Biochemist: The target is a DUF4325 domain-containing protein from Leuconostoc, or possibly one domain of it. The site spans helices and loops in its N-terminal half, and the binder is a nanobody, numbered sequentially along its chain.

Target: MIVYVHDIVEDSFSPIFGKLLWQEVEKNGNVVRESEITLDFYGIDGFTTLFFNAMFIEIKEKYAKEQALKIIDKIIIKNIGDNDVKTFYRSQRGIKSKIDPENV

Starting nanobody: QVQLQESGGGLVQSGGSLRLSCAASRNISSFNSLGWYRQAPGNQRELVASIRKDGITVYVDSVKGRFTISRDIAENTVYLQMNSLNPEDTAVYYCKGVEWIGGRNTEYWGKGTQVTVSS

Predicted complex (target, then binder):
């Protein structure tokens, strides 16, 4: 599935929009059954760790450990700027560490 | 180019109410979203409430149940009804609009209106 981030969020830094982004992904399809979840960042930038943390927390809170990790690994980011790529993967590493602290 | 003009700010007692208005210089039906942000002295500007083109509203936890965002497309105006105000709500309130133009979200900001809540 493909989700266009600019259609969902008003800003790129407020944590509530990171939460809303994932809620809209869940509305677009069954994230457990999807082979790939594409987030397309065309036309929007300036994302914060707080934004992506709030998005990833939605996954951690809804799914059991193994399934949450599988869902996170299905996320593909496209049309994202270099600084936002770094921020995304910093948040991804952080949430994975919280989900599975034994696999640091 | 869009101009946004806030009004309705002022001084109010704790527990009181205010209604902010934001008038746009043209049709707001084309905006992806309209929102209210606030900034207290020494703090960063923060989201208060947002209304998306499809009518979905978002509120930060500190205002949920007390504030209501709404819009009147015929009047090109967005509103923030603020009830049960407390001193922590004291800030400059900014109207924001977001429009998708030429493959990019374009942001428009008002100049702000002061809201002061006294004890």

How do they meet?

Structural biologist: All structures and binding effects here come from prediction, not laboratory measurement. The nanobody's S33, Y37, S50 and K96 hydrogen-bond to the target's loop residue E10. Its L47 and V58 rest against the target's helical F17, while CDR3 covers the target's H6, Y42 and G43.

Biochemist: What does the first step, R52Q+G103R, do?

Structural biologist: It is predicted to be very damaging. In CDR2, R52 bonds to the target's I8 backbone and pairs with its E24, while G103 in CDR3 grazes the target's Y42 and G43. The variant has no reliable placement, perhaps through lost charge, added bulk or both.

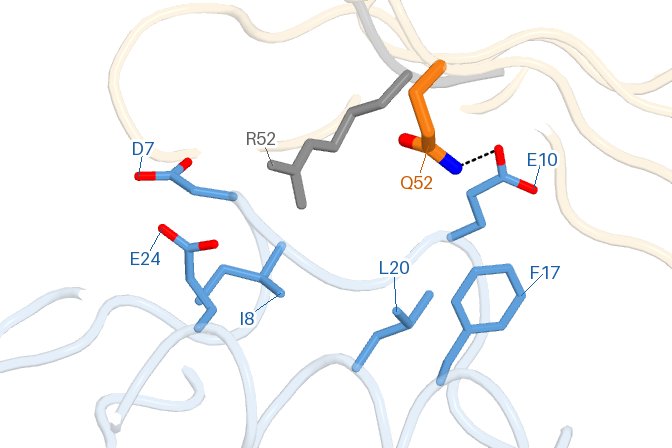
R52Q near the target's I8, E10 and E24, with the old side chain gray, the new one orange and target residues blue. Each close-up shows one of several predicted models, with close polar atoms joined by dashes; some don't hold up in repeat predictions, and the text doesn't count them.

Biochemist: And S50A, in CDR2?

Structural biologist: Predicted binding is reduced. Serine hydrogen-bonds to the target's E10 and lies against its F17, but alanine hardly reaches either, and the nanobody's R52 loses its backbone bond. The hydroxyl probably helps anchor E10.

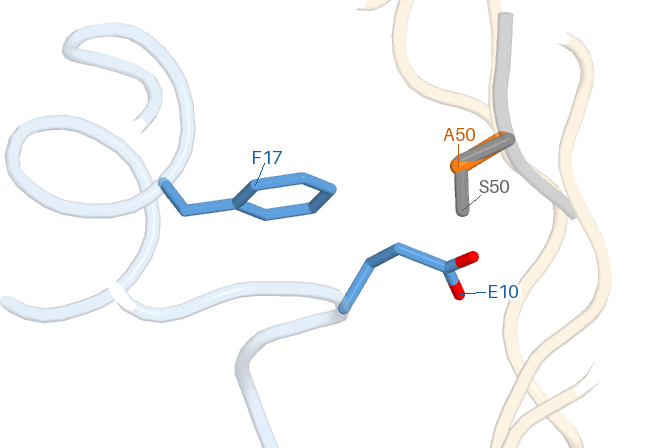
S50A beside the target's E10 and F17.

Biochemist: What about I56R+I101T+N105L?

Structural biologist: That outperforms the start in silico and becomes the current lead. In CDR3, L105 keeps asparagine's backbone bond to the target's G43 and adds nonpolar contact with its H6 and I44. Positions 56 and 101 make no lasting contact before or after. The nanobody's R52 gains bonds to the target's D7 backbone and E10, while its Y37 lets go of E10. Leucine's packing may help, but no mutation is tested separately.

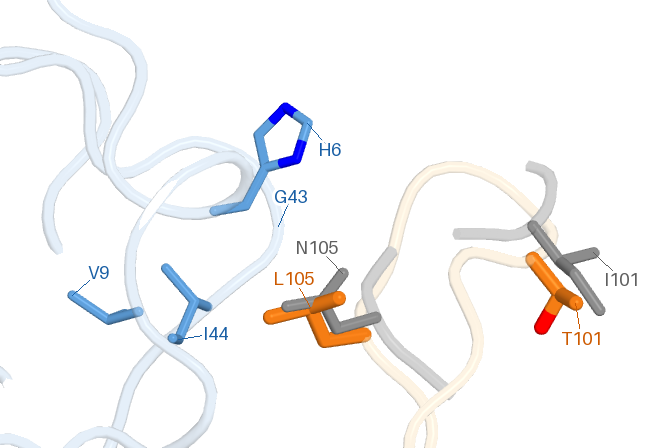
N105L and I101T, with the target's H6, G43 and I44.

Biochemist: How does R52M+W100S+G103I compare?

Structural biologist: It ranks far worse, and its position on the target is uncertain. Methionine cannot reproduce R52's polar bonds, serine lacks the ring that W100 lays over the target's H6, Y42 and G43, and isoleucine adds bulk nearby. Any could contribute.

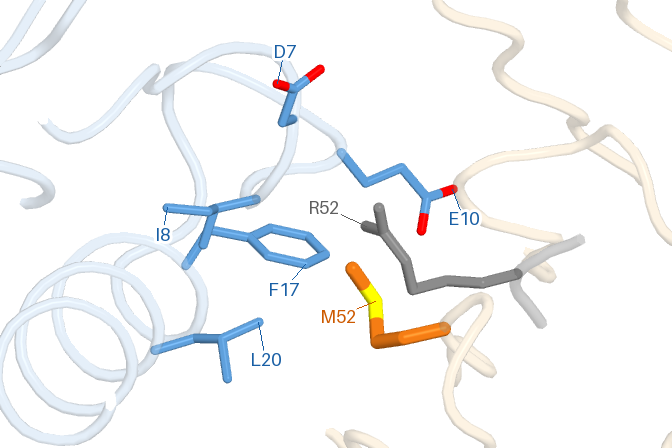
R52M near the target's D7, I8 and E10.

Biochemist: And Y59Q, in CDR2?

Structural biologist: It is predicted to weaken binding sharply. Both side chains merely brush the target's I16, so the contacts offer no explanation.

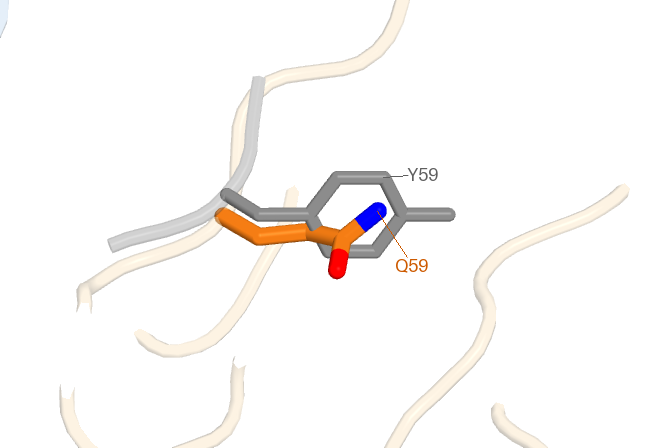
Y59Q, with no target residue close enough to be drawn.

Biochemist: What happens with S50H?

Structural biologist: Predicted binding is greatly reduced, and no convincing complex emerges. Histidine can form hydrogen bonds, but its ring may be too large for the spot where serine meets the target's E10.

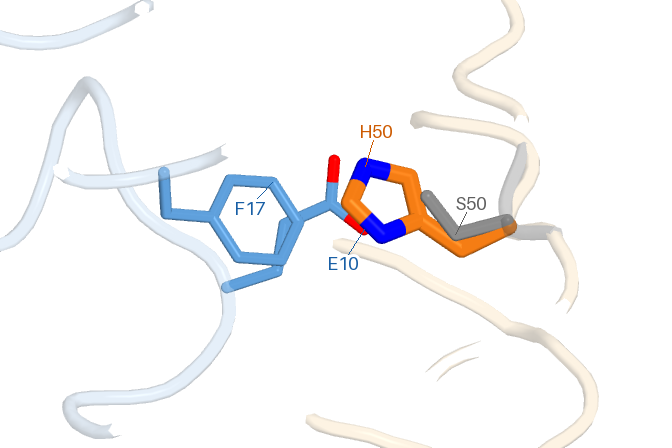
S50H laid onto the earlier design's pose, beside the target's E10 and F17.

Biochemist: How about V58Y+R104Y?

Structural biologist: The pair underperforms badly in silico and cannot be placed with confidence. In the current lead, CDR2's V58 nestles against the target's I16 and L20, and CDR3's R104 touches its G43 and forms a salt bridge with its D45. Tyrosine might crowd the first spot and cannot supply the charge at the second.

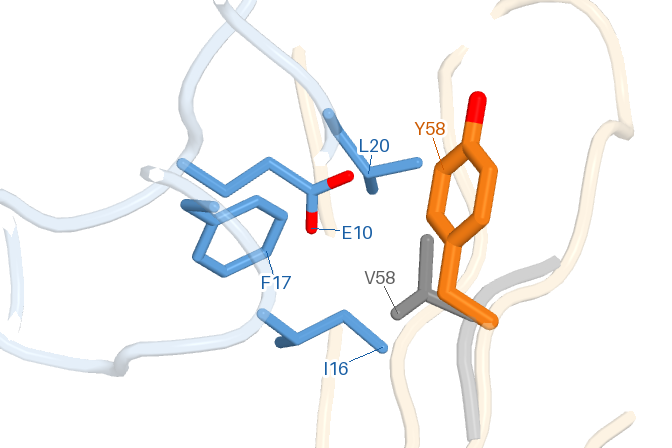
V58Y laid onto the earlier design's pose, near the target's I16, F17 and L20.

Biochemist: And S50I+R52L+L105Q?

Structural biologist: That ranks much worse, leaving the binding mode unresolved. Two polar partners of the target's E10 turn hydrophobic, while the leucine against its H6 and I44 turns polar. Each looks like a chemical mismatch, though their effects cannot be separated.

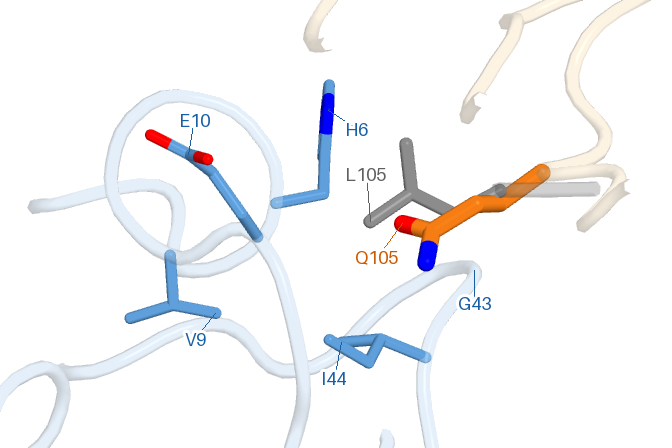
L105Q laid onto the earlier design's pose, near the target's H6, G43 and I44.

Biochemist: What does R104K do?

Structural biologist: It is predicted to be highly damaging. Lysine keeps the charge, yet loses the salt bridge to the target's D45 and only skims its G43. Arginine's longer reach and broad guanidinium group seem to matter.

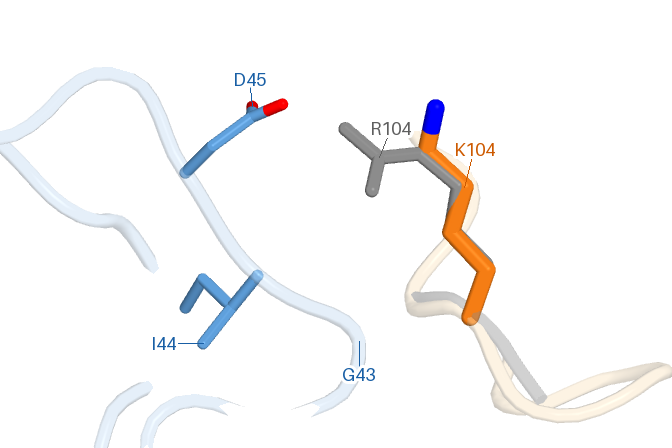
R104K beside the target's G43, I44 and D45.

Biochemist: And W100S+G103S+R104N, all in CDR3?

Structural biologist: Predicted binding is heavily reduced, with no dependable pose. The step removes both the ring over the target's H6 and Y42 and the charge facing its D45. Those losses could suffice, so the effect of serine at 103 is unknown.

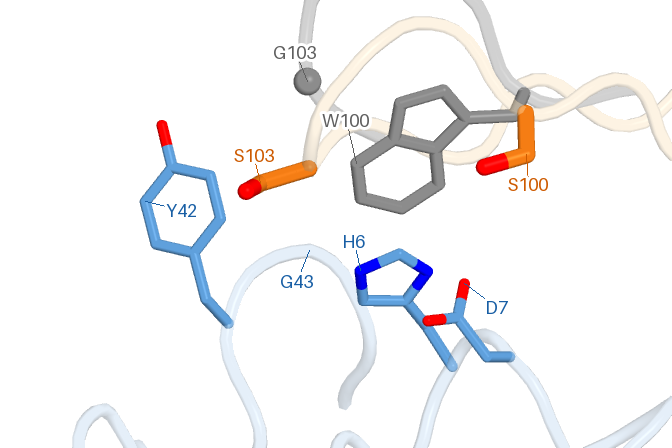
W100S and G103S near the target's H6, Y42 and G43.

Biochemist: How does S33Y+S50T fare?

Structural biologist: Far worse than the current lead, in silico. In CDR1, tyrosine gives up serine's hydrogen bond to the target's E10, instead bonding to its H6 backbone and leaning on V9 and E10. T50 keeps its own E10 bond and adds packing. The lost bond or crowding around that glutamate may be responsible.

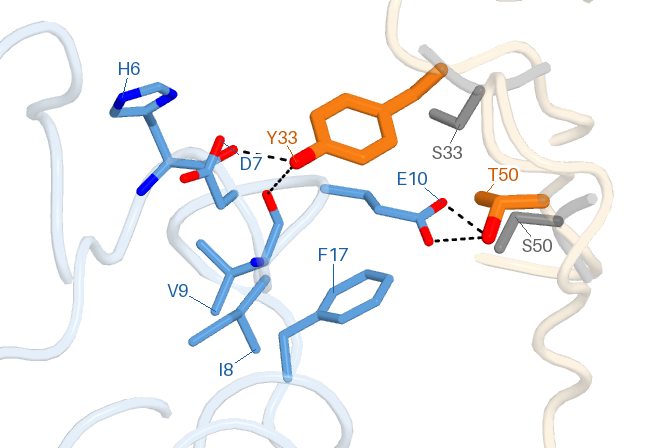
S33Y and S50T around the target's H6, V9 and E10.

Biochemist: What about S29D+L34F, in CDR1?

Structural biologist: The pair is predicted to be advantageous and joins the current lead. Neither old residue contacts the target steadily, nor does D29, and F34 only grazes the target's E10. However, the nanobody's R56 now pairs with E10 and bonds to the target's I8 backbone, while its R52 loses the E10 salt bridge and its V58 leaves the target's L20. The benefit may be indirect, through how the loops sit.

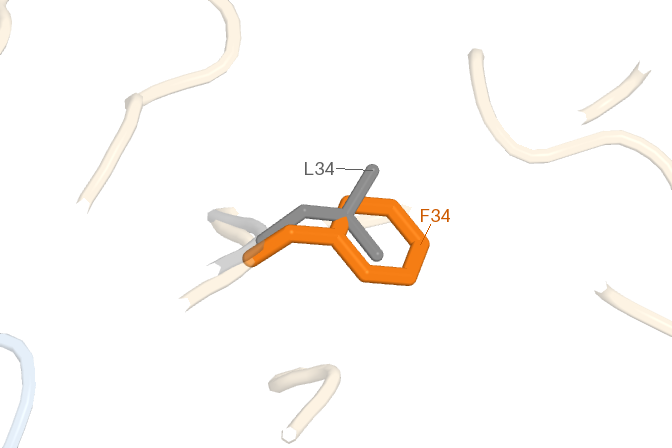
L34F, with no target residue near enough to be drawn.

Biochemist: And S50D+I51G, in CDR2?

Structural biologist: It is predicted to weaken binding severely, and the docking becomes unreliable. Aspartate replaces a hydrogen-bond donor to the target's E10 with a like charge, probably repelling it. I51 hardly meets E10, but glycine there could loosen the nanobody's strand.

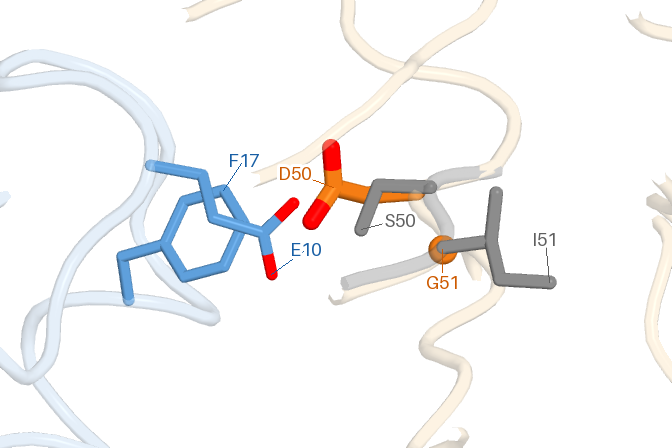
S50D and I51G laid onto the earlier design's pose, near the target's E10 and F17.

Biochemist: What does E107S do?

Structural biologist: Predicted binding is improved, and the mutation is carried forward. This CDR3 glutamate sits at the fringe of the target's E10 and D11, whereas serine makes no sustained contact. Removing a negative charge near two acids plausibly relieves repulsion.

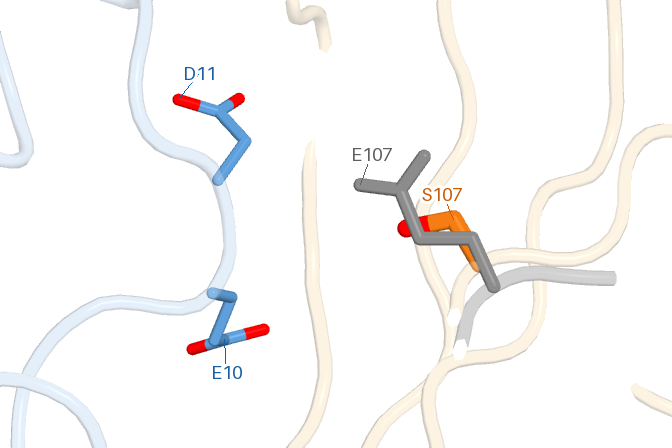
E107S near the target's E10 and D11.

Biochemist: And F34V+R56I+L105N?

Structural biologist: It ranks far worse. I56 loses arginine's bonds to the target's I8 and E10, and N105 keeps the backbone bond to its G43 but not the packing against I44. Like phenylalanine, V34 just brushes E10. The nanobody's S33 and R52 also lose hydrogen bonds, so the cause may be spread around.

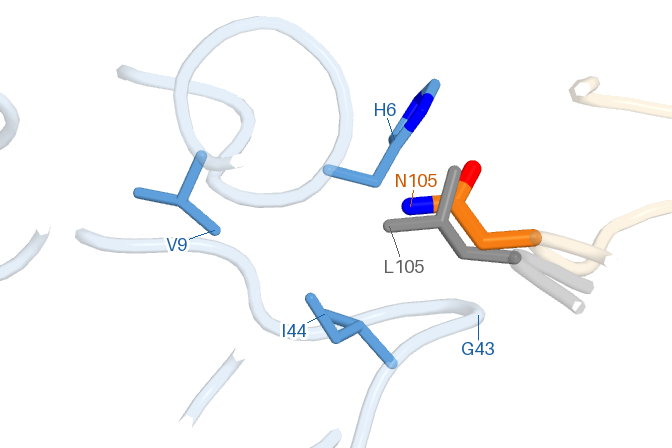
L105N beside the target's H6, G43 and I44.

Biochemist: How about R52H?

Structural biologist: It underperforms by a wide margin in silico. Arginine bonds to the target's D7 backbone and lies along its E10, while histidine scarcely reaches either. Being shorter and mostly neutral, it probably suits this acidic stretch poorly.

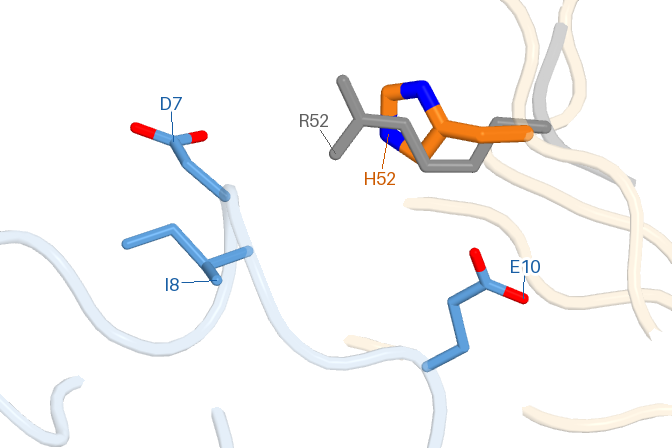
R52H near the target's D7, I8 and E10.

Biochemist: And R56L+W100F?

Structural biologist: The pair is predicted to be tolerated, ranking about level, and the current lead stays. L56 trades arginine's bonds for contact with the target's L20. F100 still covers the target's H6 and Y42, though not G43. The nanobody's R52 loses its D7 and E10 contacts, but its G35 backbone and Y37 gain hydrogen bonds to the target's E10, which may compensate.

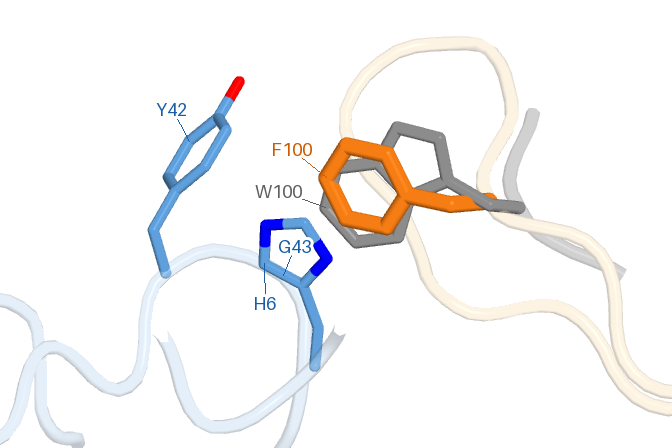
W100F beside the target's H6, Y42 and G43.

Biochemist: What about W100I?

Structural biologist: Predicted binding is much reduced. Isoleucine keeps contact with the target's H6 but loses Y42 and G43, although the nanobody's R104 now rests on G43. Given the phenylalanine variant, this patch seems to need a flat aromatic ring rather than just hydrophobicity.

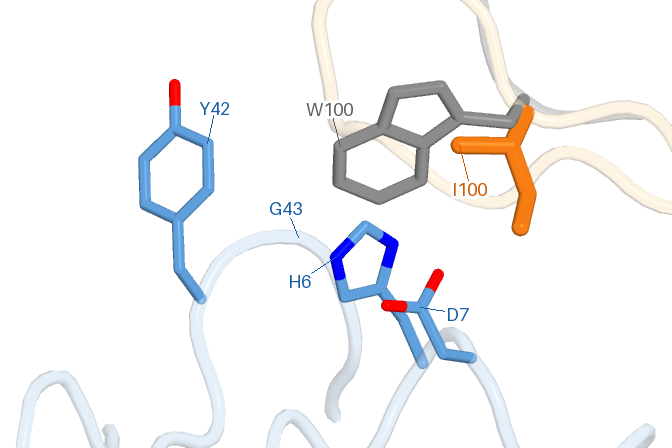
W100I beside the target's H6, Y42 and G43.

Biochemist: Which design comes out best overall?

Structural biologist: The one carrying S29D+L34F+I56R+I101T+N105L+E107S. It ranks far better than the start, with a confidently predicted interface.

Its sequence: QVQLQESGGGLVQSGGSLRLSCAASRNIDSFNSFGWYRQAPGNQRELVASIRKDGRTVYVDSVKGRFTISRDIAENTVYLQMNSLNPEDTAVYYCKGVEWTGGRLTSYWGKGTQVTVSS

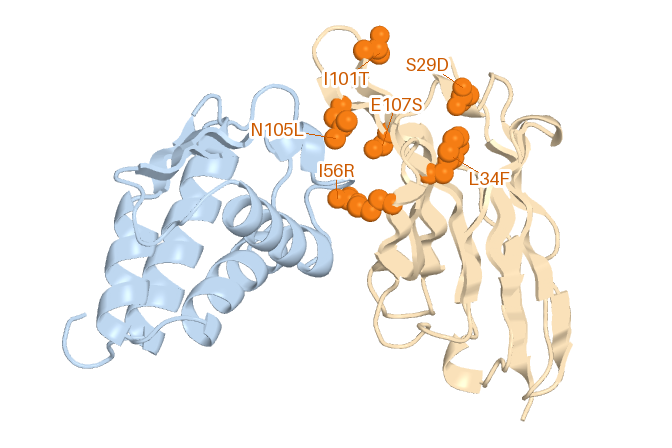
The whole final complex, with the target pale blue, the nanobody pale orange and side chains that differ from the start as orange spheres.

Biochemist: So what does this target want from a binder?

Structural biologist: The predictions favor hydrogen-bond donors around the target's E10: small serines at nanobody positions 33 and 50, K96 to its backbone, and a long arginine at 52. R56 adds a salt bridge, though leucine there is tolerated alongside W100F.

In CDR3, they favor an aromatic ring at 100 over the target's H6 and Y42, arginine at 104 for its D45 and, less certainly, leucine at 105 against its I44. The nanobody's Y37, L47, V58 and W109 cover the target's F13, I16 and F17 with aromatic or aliphatic side chains, and Y59 is worth keeping despite its minimal contact.

They disfavor acidic residues near the target's E10 and D11, bulk or a missing hydroxyl at nanobody position 50, shorter substitutes for R52 or R104, and a nonaromatic residue at 100.